# Refining a nanobody against the copper chaperone PCu(A)C

The target was PCu(A)C from Euryhalocaulis, possibly a single domain of it: MKYFLITLLAVILAACSGGGESAAPDISVSDALIRTPPQGRDITAGYATMTNAGGADRLIGASAEAAYRIELHQNSMEEGVMRMRRVEAVEIPAGGEARLEQGGYHLMIFGLEAVEAGDTVSVTLDFETAEDETVEFTVGQP

The starting binder was a 113-residue nanobody: DVQLVESGGGLVQPGGSLRLSCAASESLSSGYYIAWYRQGPGEQRELVAVILSVGLTDYADSVKGRFTISRDNAKNMVYLLMSNLRPEDTAVYYCNRGRKGPWGQGTQVTVSS

Here is the predicted structure of the unmutated complex.
């Protein structure tokens, strides 16, 4: 009495489905900096590098207890003029990085509590797919 | 530490007006946004209005067009002018810089016919 060996190849192939596009994001944040606000101002910019070892994602928001509101903005060169506009998201490539930097994408921070150079501010970054991440931003000059 | 003291609450009829005051113990001219919050009976504290040090203002949807926040830096005062008051505006009103404590005593606003 011998059983027919039916290969369960379909089950094994289902377990192998996954690529960079469908993989979970794996985001690390570095170089997190808030520009020291000019005296008498409660508006400033924030910068960071987001490195992604997994599938693509998007930064869709940010918040901090120390600030009233944080928006995503982009500087771009349009017809020889630097322009700033609010954006809904910053793309984070699979296996790549996205930079929040001077002259590019950045956090626009409204109503920041009084801070001095060297202070830290906890900022929560809100991703479309990854879990929200709370990051310590250092106050200083870029 | 900056102390913020609320005043100007009271009992008003629906459709009435009140002006709340927030007195600061130190100058408000540098680096502070000031906000009004309110907490109704059995409710969580909610943001009502904000004024940034640069003069930008923002409001909760429930009060837009009825409430006006302003500041007088010479007097270290922030005001909330409340117009066309409704029973649902009944709450203890607080002014604070930020969402965290310490909170003051607040000022009670009661809107009742």
């Amino acid at each position: 009495m011998k059983y027919f060996l039916i290969t369960l190849l379909a089950v094994i192939l289902a377990a192998c489905s996954g690529g960079g596009e469908s993989a979970a994001p794996d985001i690390s944040v570095s170089d997190a900096l808030i520009r020291t606000p000019p005296q008498g101002r409660d508006i400033t910019a924030g910068y960071a590098t987001m490195t992604n070892a997994g599938g693509a994602d998007r930064l869709i928001g940010a918040s901090a207890e120390a600030a009233y509101r944080i928006e995503l903005h982009q500087n771009s060169m349009e017809e020889g003029v630097m322009r700033m506009r609010r954006v809904e998201a910053v793309e984070i490539p699979a296996g790549g990085e996205a930079r929040l930097e001077q002259g590019g994408y950045h956090l626009m921070i409204f109503g920041l509590e009084a801070v001095e150079a060297g202070d830290t501010v906890s900022v929560t970054l809100d991703f479309e797919t990854a879990e929200d991440e709370t990051v310590e931003f250092t106050v200083g000059q870029p | 530490d900056v102390q913020l003291v609320e005043s100007g609450g009271g009992l008003v009829q629906p459709g009435g007006s009140l002006r709340l005051s927030c007195a600061a113990s130190e100058s408000l001219s540098s680096g502070y946004y000031i906000a009004w919050y309110r907490q109704g009976p059995g409710e969580q504290r909610e943001l009502v209005a904000v004024i940034l040090s640069v003069g930008l203002t923002d409001y909760a949807d429930s009060v837009k067009g009825r409430f006006t926040i302003s500041r007088d830096n010479a007097k270290n005062m922030v005001y909330l002018l409340m117009s066309n008051l409704r029973p649902e505006d009944t709450a203890v009103y607080y002014c604070n810089r930020g969402r965290k404590g310490p909170w003051g005593q607040g000022t009670q606003v009661t809107v009742s016919s």

The target site combined strand residues I43, Y68, R69 and F110 with loops around D42, A67 and G111. The nanobody's CDR2 lay against D42, I43 and F110, while CDR1, CDR2 and the framework all touched Y68. Numbering is sequential along each chain and follows no antibody scheme. Every structure, and every gain, loss or tie, was computed rather than measured.

## CDR2 and the neighbouring loops

The first design carried V54A. Versus the starting nanobody, it was probably the stronger binder. In CDR2, valine had rested against target I43, whereas alanine only grazed R41, D42 and I43, so a smaller side chain may have fitted more easily beside this target loop. This design became the running best.

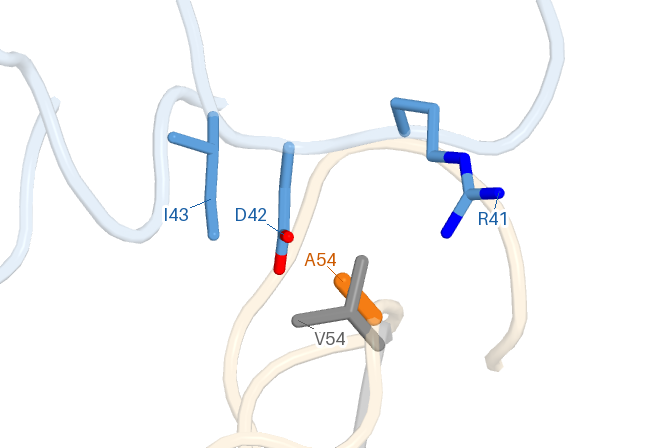
V54A is shown near target R41, D42 and I43, with the old side chain gray, the new one orange and target residues blue. Here and below, any dashes link polar atoms that lie close in one sampled model; the description keeps to bonds found in a majority of the models.

By the model's reckoning, the L52M design was a weaker binder than the running best. The CDR2 leucine had nestled against the target's hydrophobic I43 and F110. With methionine, the binder could not be placed reliably, leaving no new contacts to explain the drop. L52 stayed.

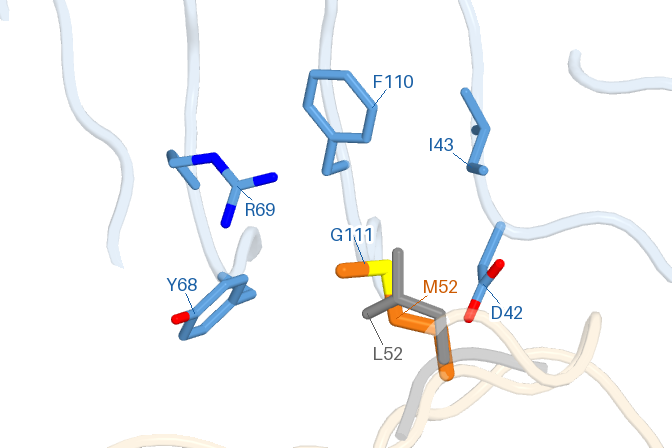
L52M is shown among target D42, I43, Y68, R69, F110 and G111.

Y33F in CDR1 and R99W in CDR3 were tried together, and modelled binding dropped. Without its hydroxyl, residue 33 still met target G111 but no longer Y68. R99 had only brushed target A67 and Y68, and tryptophan made similarly glancing contact with E65, A66, A67 and E113. Neither replacement could be blamed alone, and neither was kept.

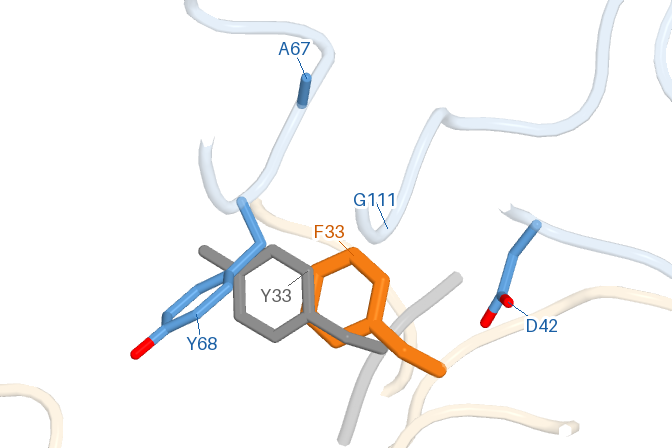
Y33F is shown with target D42, A67, Y68 and G111.

Versus the running best, the L52V design was probably a far weaker binder. Leucine's packing against target I43 and F110 gave way to an uncertain placement. Valine is shorter and branches next to the backbone, so it may have been unable to reach that surface.

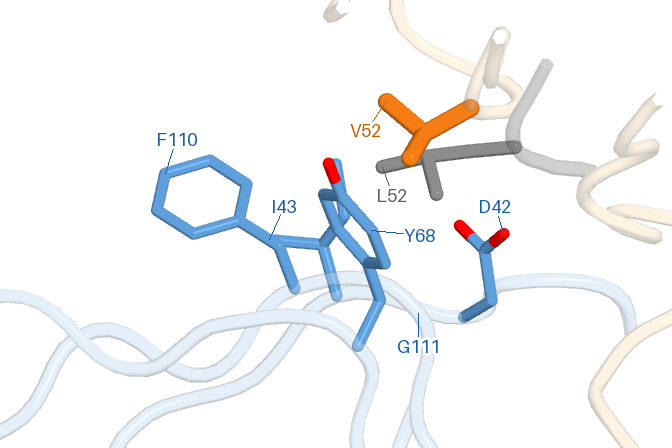
L52V is shown beside target D42, I43, Y68, F110 and G111.

The Y33N design was, by the model's reckoning, a stronger binder than the running best. Tyrosine had leaned on target Y68 and G111. Asparagine instead hydrogen-bonded to the backbone of G111 and engaged E113 through packing and through side-chain and backbone hydrogen bonds. A compact amide apparently suited this polar loop better than a ring.

The binder also shifted. Its L52 left target I43 and gained D42 and G111, its A54 settled against R41, and its K100 lost a salt bridge to E113. Y33N joined V54A in the running best.

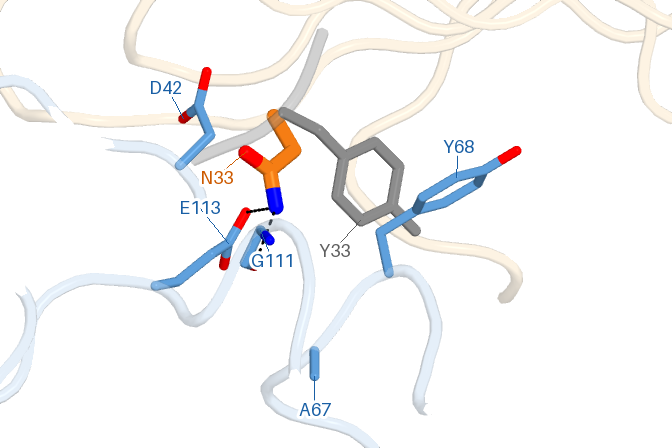
Y33N is shown with target D42, A67, Y68, G111 and E113.

## Contacts with the target's charged residues

The next design paired L52S with R97I, and binding fell steeply, per the model. L52 had lain against target D42, Y68, F110 and G111, while R97 in CDR3 had formed a salt bridge with target E113. No dependable complex emerged. Lost packing, lost charge or both could have been responsible.

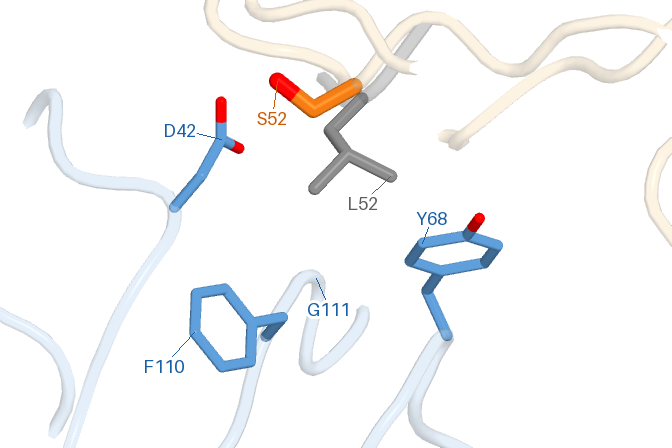
L52S is shown near target D42, Y68, F110 and G111, with the variant laid onto the earlier design's pose.

Versus the running best, the design with V50T and S53A was probably much the weaker binder. In CDR2, V50 had touched target Y68, and S53 had hydrogen-bonded to D42 through both side chain and backbone. The pair added polarity beside an aromatic ring and removed a hydroxyl beside a carboxylate. Either might have hurt, but the new arrangement was too uncertain to interpret.

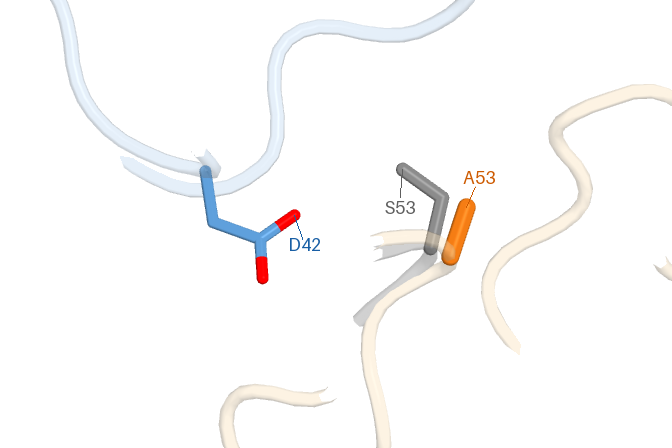
S53A is shown beside target D42, with the variant overlaid on the earlier design's pose.

By the model's reckoning, the R99L design was about as good a binder as the running best. Arginine had merely skimmed target Y68, and leucine found no lasting partner, suggesting that this side chain contributed little. R99 was retained.

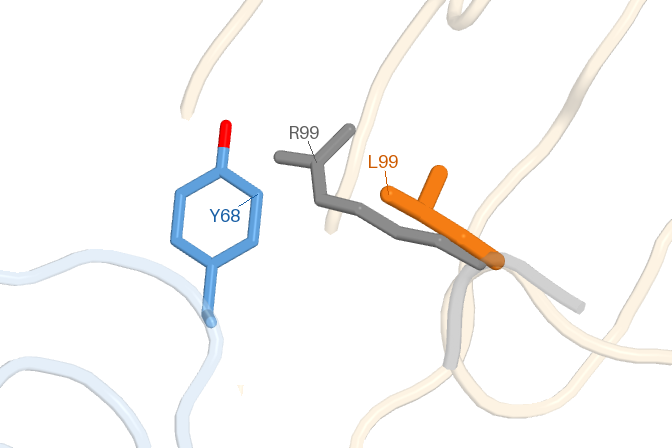
R99L is shown near target Y68.

D58F was tried next, and predicted binding dropped. The CDR2 aspartate had packed against target Y68, hydrogen-bonded to it and formed a salt bridge with R69. Phenylalanine could supply neither polar interaction, and the binder docked differently, with the ring against target L33, G140, Q141 and P142. D58, which was kept, had likely helped to orient the nanobody.

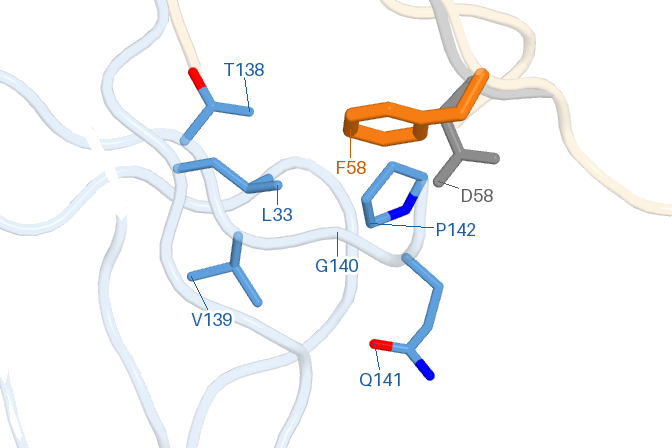
D58F is shown near target L33, G140, Q141 and P142, with the old binder laid onto the new pose.

Versus the running best, the A54L design probably bound far more weakly. Alanine had sat against target R41 and D42, its backbone hydrogen-bonded to D42, while the leucine design had no trustworthy placement. With alanine favored over both valine and leucine, room at this position appeared limited.

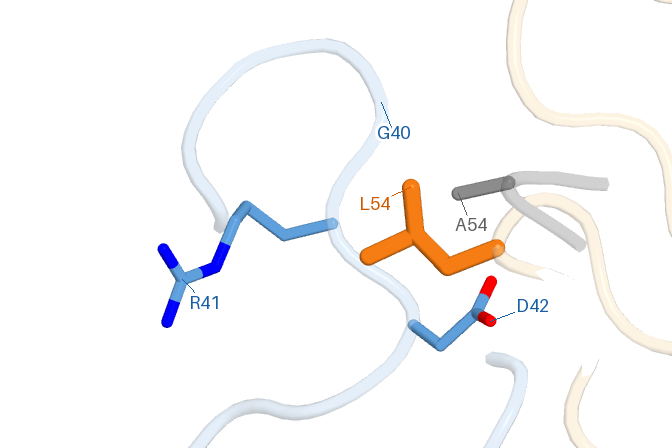
A54L is shown beside target G40, R41 and D42.

By the model's reckoning, R97I alone made a much weaker binder than the running best. Isoleucine could not reproduce the salt bridge to target E113, and no convincing complex was found. This replacement was thus harmful even without L52S, which pointed to the charge pair as an anchor and left the serine's own effect unknown.

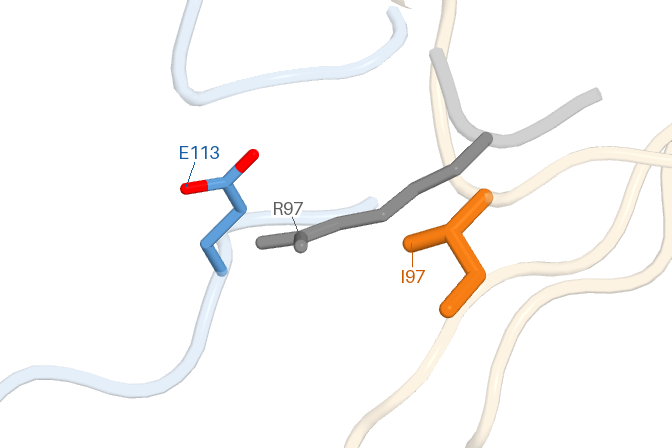
R97I is shown with target E113.

## In and around the Y68 and F110 surface

L56M in CDR2 and G98I in CDR3 were tried together, and binding rose, per the model. Methionine preserved leucine's backbone hydrogen bond to target D42 and its packing against D42 and I43, and also reached F110. Isoleucine rested on target Y68, where glycine had made no consistent contact.

Elsewhere, binder R99 gained a hydrogen bond to the backbone of target A67, and binder K100 lost a salt bridge to E65. Fuller coverage of the aromatic surface plausibly explained the gain, though the credit could not be divided. Both replacements entered the running best.

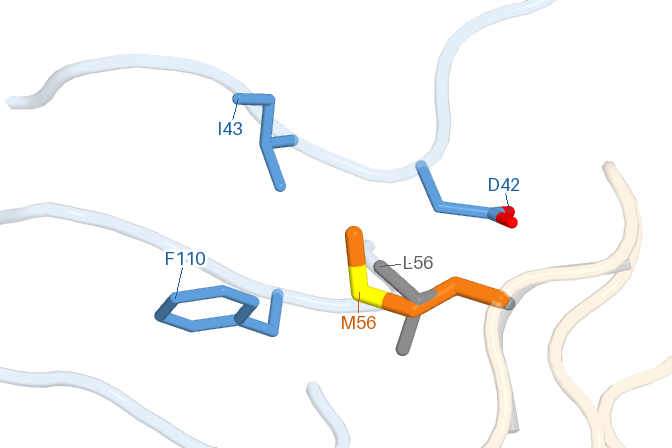
L56M is shown with target D42, I43 and F110.

Versus the running best, the Y32H design was probably an equally good binder. The CDR1 tyrosine had made only faint contact with target E113, and histidine made none that persisted, as might be expected at the edge of an interface. Binder N33 lost its backbone hydrogen bond to E113 at no evident cost. Y32 stayed.

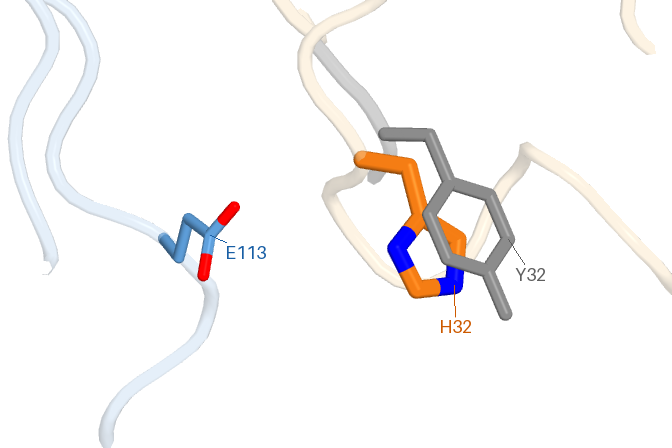
Y32H is shown near target E113.

By the model's reckoning, the design combining L52D and G55I bound far more weakly than the running best. L52 had fitted against target D42, Y68, F110 and G111, and the backbone of G55 had hydrogen-bonded to D42. Aspartate might have repelled D42, or isoleucine might have strained the CDR2 loop, but there was no reliable structure to support either idea.

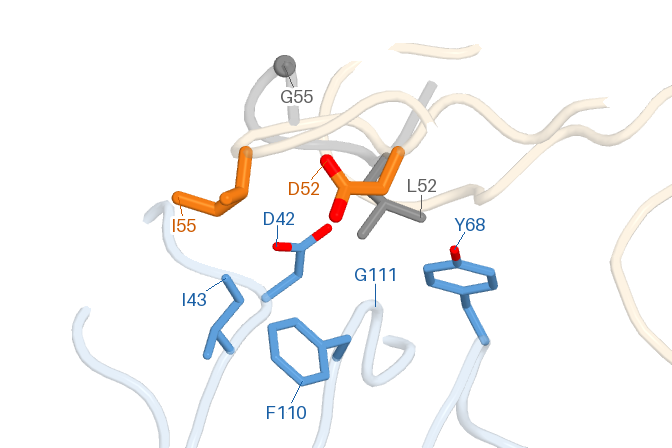
L52D and G55I are shown among target D42, I43, Y68, F110 and G111.

When L52F was tried, computed binding dropped sharply. Phenylalanine retained leucine's contacts with target D42, Y68 and G111 but lost F110. Backbone hydrogen bonds from binder N33 to target E113 and from binder S53 to target D42 also disappeared, suggesting that the rigid ring disturbed the surrounding fit.

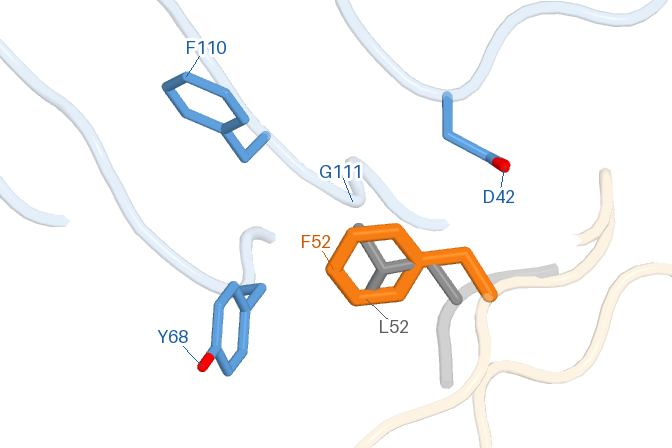
L52F is shown with target D42, Y68, F110 and G111.

Versus the running best, the L52I design was probably a far weaker binder. Nothing dependable replaced leucine's seat against target D42, Y68, F110 and G111, since the binder's placement became uncertain. Isoleucine matches leucine in size but branches next to the backbone, like valine, so shape seemed to matter as well as hydrophobicity.

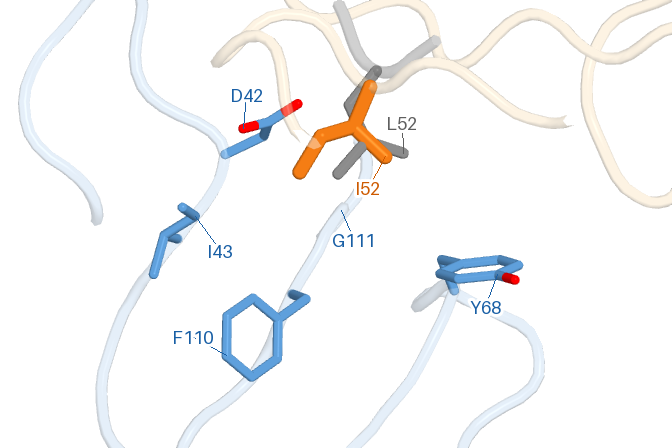
L52I is shown beside target D42, I43, Y68, F110 and G111.

L52M was then tried again and, by the model's reckoning, gave about as good a binder as the running best. Methionine matched leucine's contacts with target D42, Y68, F110 and G111, and binder A54 picked up contact with target G40. The same replacement had been unfavorable before Y33N, L56M and G98I, so its effect apparently depended on its surroundings. Leucine was kept.

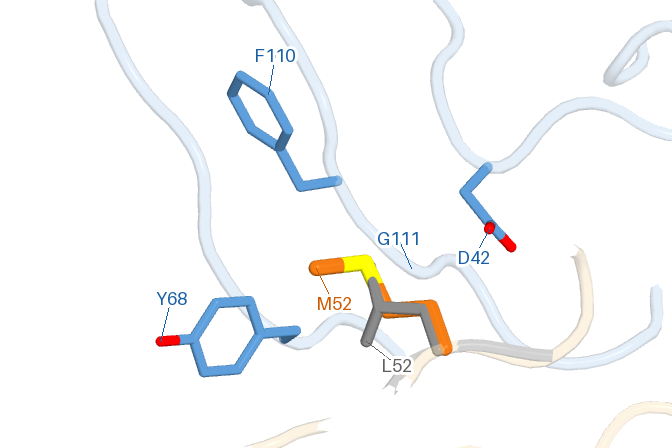
L52M is shown with target D42, Y68, F110 and G111.

## The whole interface

The best design overall carried Y33N, V54A, L56M and G98I: DVQLVESGGGLVQPGGSLRLSCAASESLSSGYNIAWYRQGPGEQRELVAVILSAGMTDYADSVKGRFTISRDNAKNMVYLLMSNLRPEDTAVYYCNRIRKGPWGQGTQVTVSS

It was predicted to bind far better than the start, with moderate confidence in the modelled interface.

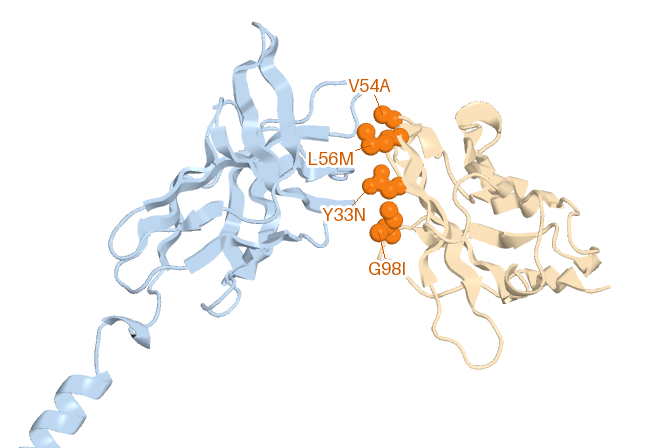
The final complex is shown with the target pale blue, the binder pale orange and the side chains that differ from the start as orange spheres.

The predictions favored a binder whose residues 53 to 56 hydrogen-bonded to target D42, with serine at 53, a small alanine at 54 and glycine at 55. They also favored an amide at 33 and a positive charge at 97 facing target E113, and aspartate at 58 facing Y68 and R69. On the target's Y68 and F110 surface, they preferred nonpolar side chains: leucine at 52, with methionine tolerated in the later setting, accompanied by V50 and the M56 and I98 pair.

Binder positions 32 and 99 each accepted a replacement with little predicted effect. The changes the predictions argued against were extra bulk at 54, an aromatic ring or branching next to the backbone at 52, and removal of the charge at 58 or 97.